# Designing a minibinder against a DNA breaking-rejoining enzyme

The target is a protein from Pseudomonadota classed among the DNA breaking-rejoining enzymes.

Target sequence: MCQDLDDEPRWLIGLISDSGMRLAEAAGLTKDDVVLNDKFPHINLRPHPWRQLKTQSSARIVPLVGVSLWAAQRAVAVSTNAFLFPKYCDEQECKANSASAALNKWMSPRVPKGCVVHSFRHSLRDRLRAIECPRDIVDRLGGWTVDGIGEAYGNGYPIHVLHKWMEAIA

Starting binder sequence: MSLAEILREYYREAREFARRNGPRNSNSFVKEFFDRRVRRHASLSPEERERLYRALWMRLLVYELVGPPR

All structures and binding outcomes here are predictions from modelled target–binder complexes, not measurements.

## Helix 3 and the target's loop and charged patch

The first step changes the binder's arginine 54 to glutamate and methionine 58 to glutamate, and the design ranks worse than the start. Arg54 donates a hydrogen bond to the backbone of the target's Lys113 and rests against its Cys115, whereas Glu54 finds no lasting partner. Met58 lies among target residues Met107, Val111, Cys115 and Phe120. In a shifted pose, Glu58 keeps Phe120 and makes a hydrogen bond to the target's Ser123 and a salt bridge with its Arg127. These polar gains probably cannot repay the lost nonpolar packing and backbone bond.

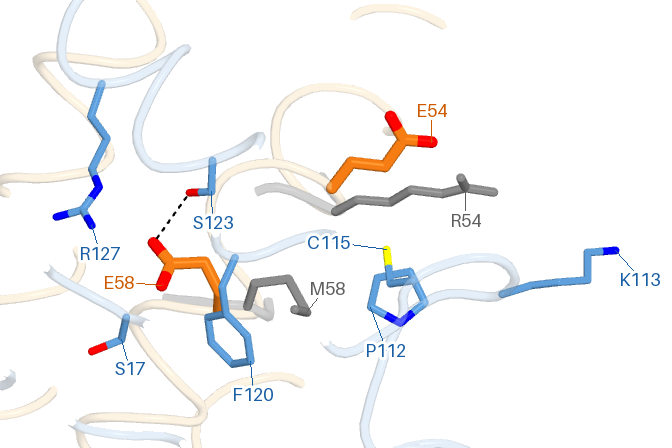
Arginine 54 to glutamate and methionine 58 to glutamate near target Lys113, Phe120 and Arg127, with old side chains gray, new ones orange and target residues blue. Throughout, dashed lines are the polar contacts of just the one model drawn; only those that persist from model to model count as bonds in the text.

Changing arginine 54 to leucine and arginine 59 to phenylalanine also ranks worse. Arg59, on helix 3, forms a salt bridge with the target's Asp18, although it sits near the like charge of target Arg127. Neither replacement can make arginine's polar bonds, but the model yields no reliable arrangement in which to examine them.

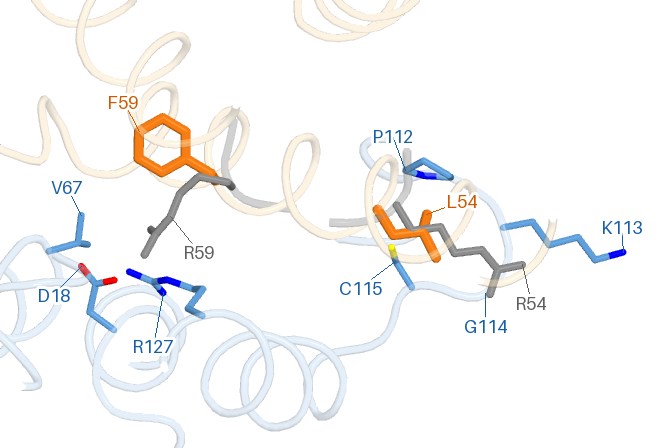
Arginine 54 to leucine and arginine 59 to phenylalanine, with target Asp18, Lys113, Cys115 and Arg127.

Next, arginine 54 to leucine is paired with arginine 15 to glutamate, and the modelled interaction gets weaker. Leu54 still touches the target's Cys115 but cannot bond to Lys113. On helix 1, Glu15 gives up the hydrogen bond from Arg15 to the backbone of target Ala170. A backbone carbonyl needs a donor, and neither new side chain supplies one, which may explain the decline.

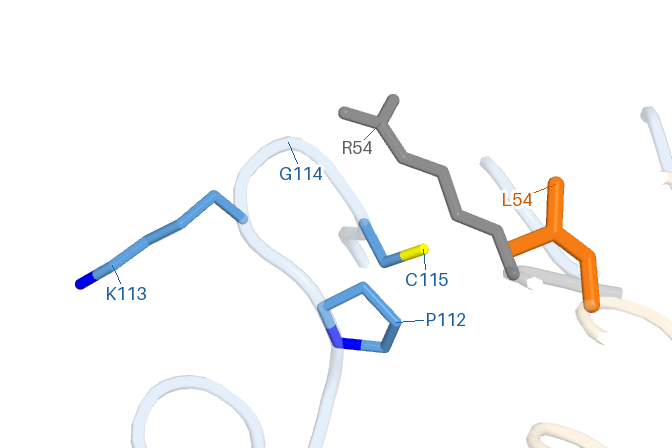
Arginine 54 to leucine beside target Pro112, Lys113 and Cys115.

On its own, arginine 59 to phenylalanine ranks about the same. The ring lies against the target's Arg127, so losing the Asp18 salt bridge may be offset by new packing and relief from repulsion. The earlier paired setback therefore seems to involve Leu54 or the combination. The starting design remains the current lead.

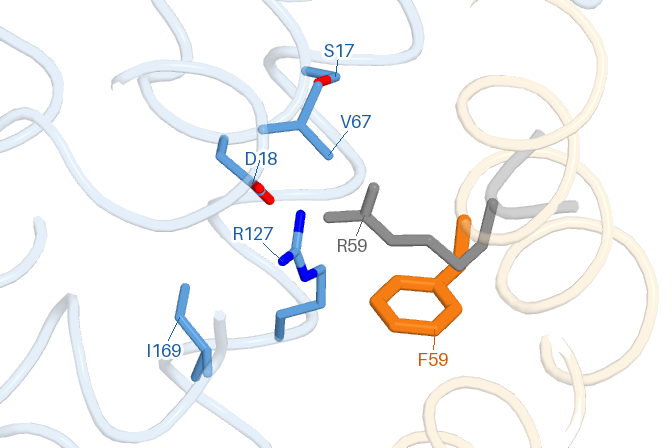
Arginine 59 to phenylalanine near target Asp18 and Arg127.

## The hydrophobic patch and the helix 1 edge

Leucine 7 to methionine together with leucine 61 to tryptophan ranks better, and this design becomes the current lead. On helix 1, Met7 reaches the target's Arg127, where Leu7 has no regular contact. On helix 3, Leu61 touches target Trp106, Met107 and Arg110; Trp61 keeps these and adds Ile13 and Val111. The broad indole ring plausibly covers this largely nonpolar patch more fully, although either change could contribute.

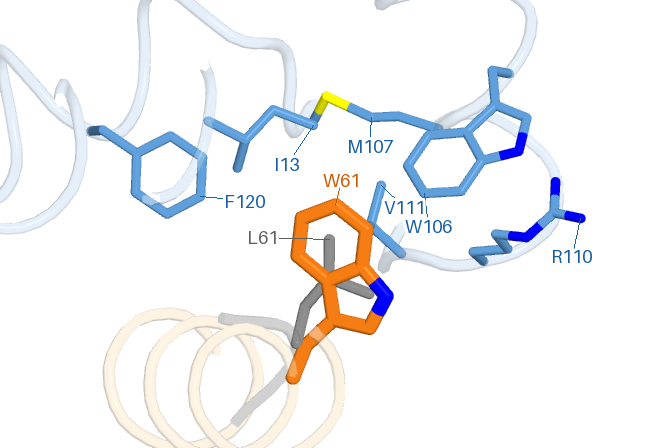
Leucine 61 to tryptophan among target Ile13, Trp106, Met107, Arg110 and Val111.

The following step, arginine 54 to tyrosine with valine 66 to leucine, is expected to hurt. Tyr54 retains contact with the target's Cys115 but loses the Lys113 bond. Late in helix 3, Leu66 keeps Val66's contacts with target Arg10 and Trp11 while exchanging Val67 for Trp70. The missing bond or the longer side chain's fit could be responsible.

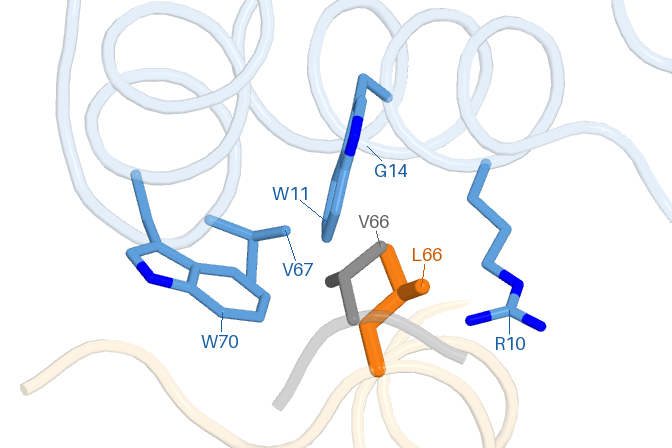
Valine 66 to leucine near target Arg10, Trp11, Val67 and Trp70.

With tryptophan 61 to glutamine alone, the modelled interaction gets weaker. Of the target residues under the indole, Gln61 touches only Arg110. This isolates Trp61 as a contributor, probably because a smaller, polar amide leaves the hydrophobic surface poorly covered.

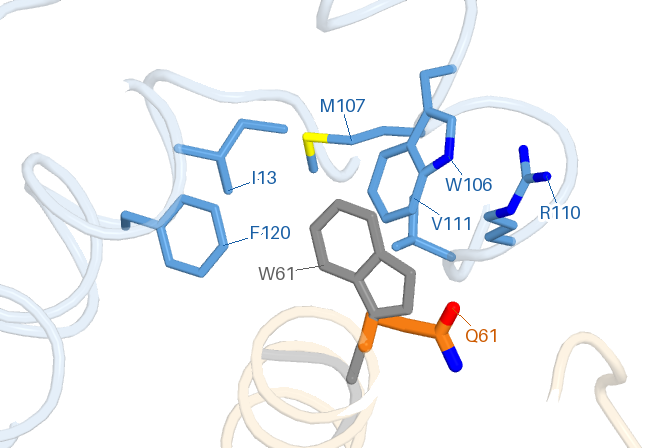
Tryptophan 61 to glutamine, with target Ile13, Trp106, Met107 and Arg110.

Methionine 7 to glutamate combined with tryptophan 61 to aspartate ranks far worse. No dependable pose emerges, so the new contacts are unknown. A short, charged side chain is likely a poor match for the patch Trp61 covers, but losing Met7's packing against target Arg127 may matter too.

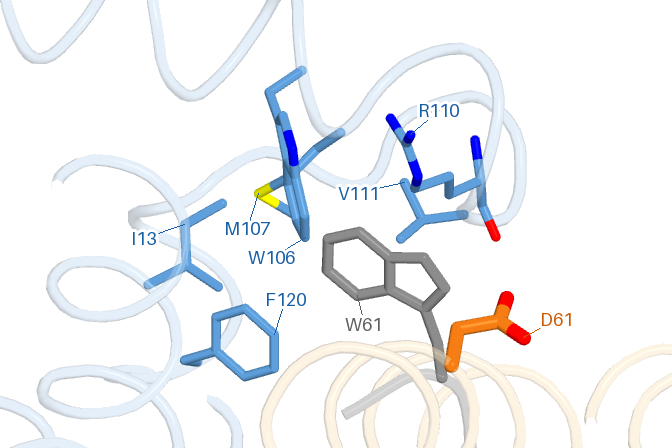
Tryptophan 61 to aspartate, with target Trp106, Met107, Val111 and Phe120.

Alanine 4 to valine and arginine 54 to serine leave the ranking essentially unchanged and are not kept. Val4, on helix 1, touches the target's Ala130 just as Ala4 does. Ser54 sits against target Pro112 and gives up Lys113 and Cys115, while the binder's Arg59 gains a hydrogen bond to the backbone of target Ser17. The Lys113 bond thus appears dispensable in some settings.

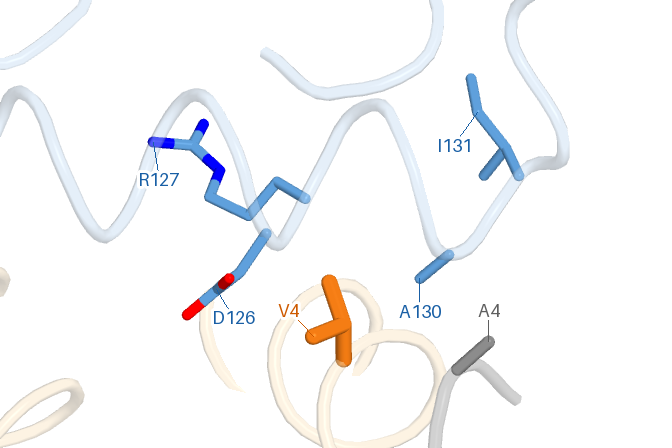
Alanine 4 to valine near target Arg127, Ala130 and Ile131.

## Helix 2 and the length of helix 3

When asparagine 27 changes to lysine, the design ranks better and becomes the current lead. Neither side chain at this helix 2 position makes a steady contact with the target. The binder's Arg54 gains packing against target Pro112, but the contacts do not really explain the improvement.

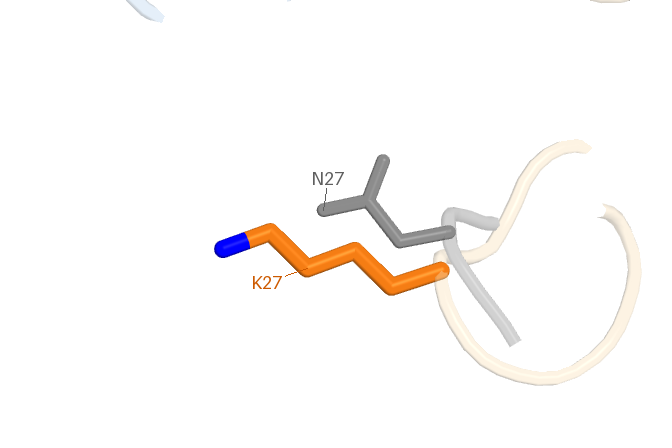
Asparagine 27 to lysine, with no target residue near enough to draw.

Changing tryptophan 61 to tyrosine and leucine 65 to phenylalanine is expected to hurt. Tyr61 holds the target's Met107, Arg110, Val111 and Phe120 but loses Ile13 and Trp106. Leu65, one helical turn along, lies against target Arg10, Ile13 and Trp106, whereas Phe65 meets Cys2 and Arg110 instead. Both positions thus abandon Ile13 and Trp106, a likely cost.

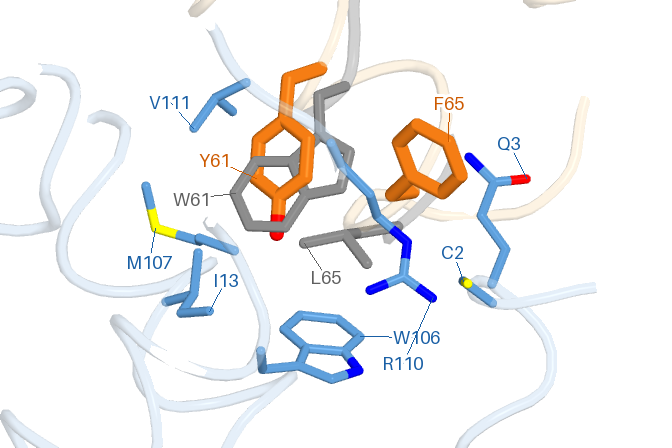
Tryptophan 61 to tyrosine and leucine 65 to phenylalanine near target Cys2, Ile13, Trp106 and Arg110.

The modelled interaction also weakens with glutamate 64 to tryptophan and proline 69 to glycine. Glu64, on helix 3, only grazes the target's first residues, and Trp64 finds no stable contact. In the binder's tail, Pro69 rests on target Gly66 and Val67, which Gly69 releases. The binder's Leu65 also loses target Ile13 and Trp106. Replacing rigid proline with flexible glycine may loosen this end of the interface.

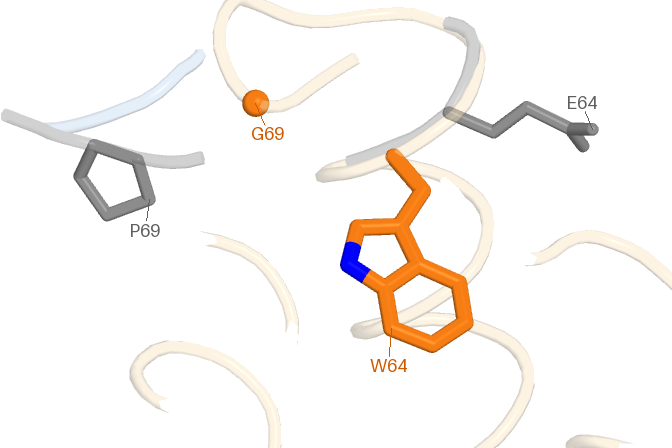
Glutamate 64 to tryptophan and proline 69 to glycine, with the old binder laid onto the new pose and no target residue near enough to draw.

Tryptophan 61 to tyrosine, now with arginine 70 to glutamine, ranks about the same and is not adopted. Tyr61 keeps the target's Met107, Arg110 and Val111 but loses Ile13, Trp106 and Phe120. Neither residue at position 70 engages the target steadily. The binder's Asn25 gains a hydrogen bond to the backbone of target Arg110, and its Glu64 a salt bridge with that arginine, perhaps compensating for the smaller ring.

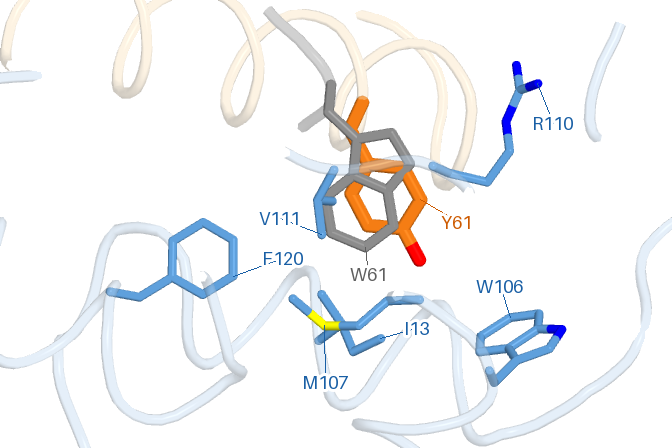
Tryptophan 61 to tyrosine among target Trp106, Met107, Arg110 and Val111.

Methionine 58 to isoleucine makes little difference to the ranking, so Met58 stays. Ile58 preserves contact with the target's Cys115 and Phe120 and trades Val111 for Pro112. The site seems to accept more than one hydrophobic shape.

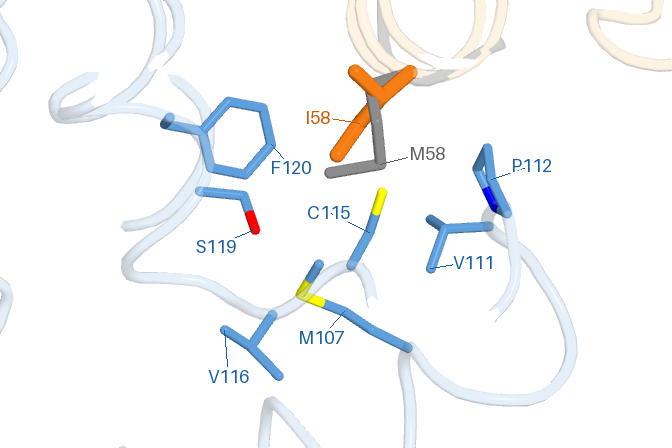
Methionine 58 to isoleucine beside target Val111, Pro112, Cys115 and Phe120.

## The charged patch and the binder's ends

Leucine 3 to arginine with arginine 59 to glutamine is expected to help, and both changes enter the current lead. Position 3, on helix 1, has no sustained target contact before or after. Gln59 gives up the salt bridge to the target's Asp18 and forms a hydrogen bond with its Arg127, while the binder's Met7 gains target Asp126 and Ala130. Turning a repulsion into a bond is a plausible benefit, given that phenylalanine removes the charge without any predicted gain. A contribution from Arg3 cannot be excluded.

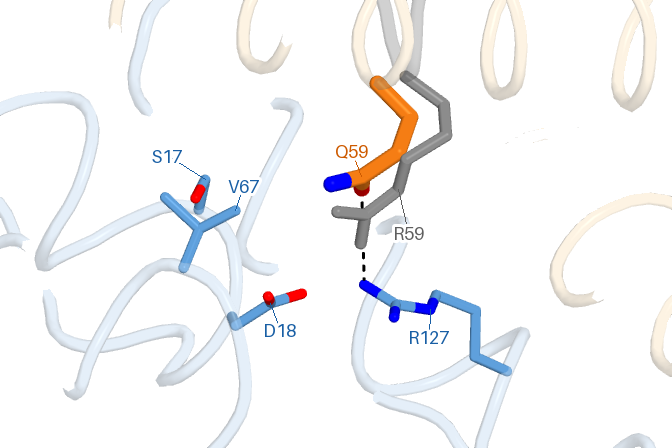
Arginine 59 to glutamine near target Asp18 and Arg127.

With leucine 65 to methionine and proline 69 to alanine, the modelled interaction gets far weaker. Met65 retains only the target's Trp106, losing Leu65's packing against Arg10 and Ile13 and its backbone hydrogen bond to Arg10. Ala69 lets go of target Gly66 and Val67. Farther away, the binder's Tyr11 and Gln59 lose their bonds to target Ser123 and Arg127, suggesting that the disturbance spreads across the interface.

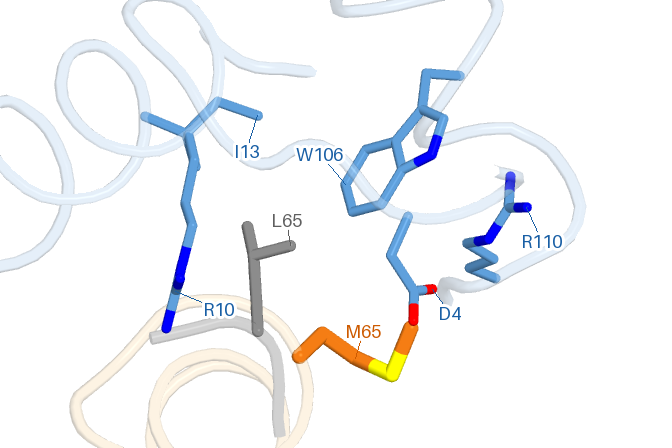
Leucine 65 to methionine near target Arg10, Ile13 and Trp106.

Arginine 70 to glutamine alone ranks worse. Neither version of this terminal residue holds a target contact, and on helix 1, Arg8 takes over from Met7 against the target's Ala130. These small shifts offer no clear reason for the result.

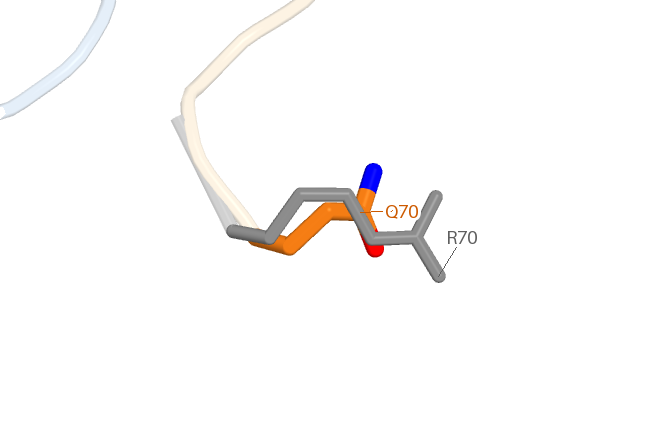
Arginine 70 to glutamine, with no target residue near enough to draw.

Pairing tryptophan 57 to isoleucine with leucine 65 to methionine ranks far worse. On helix 3, Ile57 still touches the target's Val111 and Pro112 but lacks the indole NH that bonds to the backbone of its Arg110. Met65 keeps the backbone bond to target Arg10 yet again loses packing against Arg10 and Ile13, and the binder's Tyr11 again loses target Ser123. The repeated pattern suggests that branched leucine fits better than methionine, although Met65 is never tested alone.

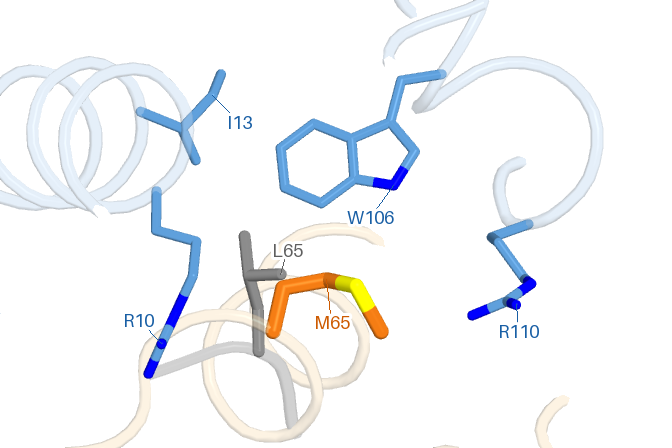
Leucine 65 to methionine beside target Arg10, Ile13, Trp106 and Arg110.

## What the target wants from a binder

The best design carries Arg3, Met7, Lys27, Gln59 and Trp61. It ranks far better than the start, and its interface is predicted with confidence.

Final binder sequence: MSRAEIMREYYREAREFARRNGPRNSKSFVKEFFDRRVRRHASLSPEERERLYRALWMQLWVYELVGPPR

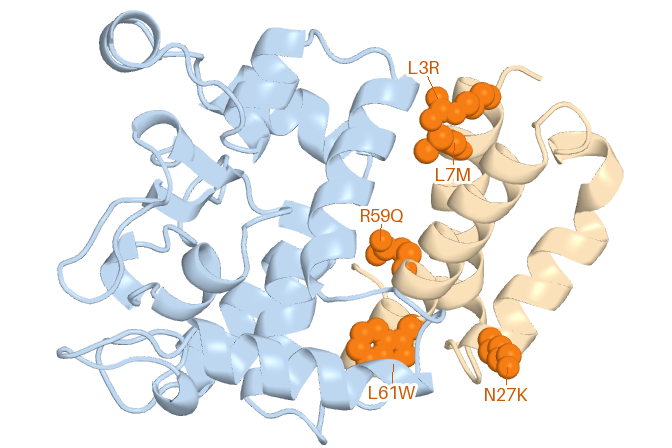
The whole final complex, with the target pale blue, the binder pale orange and side chains that differ from the start as orange spheres.

The predictions favor a hydrophobic face on helix 3. Position 61 suits a large aromatic, with tryptophan spanning the target's Ile13, Trp106, Met107, Arg110, Val111 and Phe120. Position 58 accepts methionine or isoleucine against target Cys115 and Phe120. Val62, never varied, also packs against Phe120. Trp57, Leu65, Val66 and Pro69 appear worth keeping, though the evidence comes from paired changes.

Around this core, the models favor well-placed hydrogen bonds: Gln59 to the target's Arg127, Tyr11 to its Ser123, and Arg15 and Arg54 to its backbone, with serine also tolerated at 54 in one pairing. Met7 adds packing against target Asp126 and Ala130, and Arg51 forms a salt bridge with Asp126. Lys27 and Arg70 are preferred for reasons the contacts do not reveal.

The predictions argue against glutamine at 61 and, less directly, against acidic side chains at 58 or 61, leucine at 54, and replacements for Leu65 that lose hold of the target's Ile13.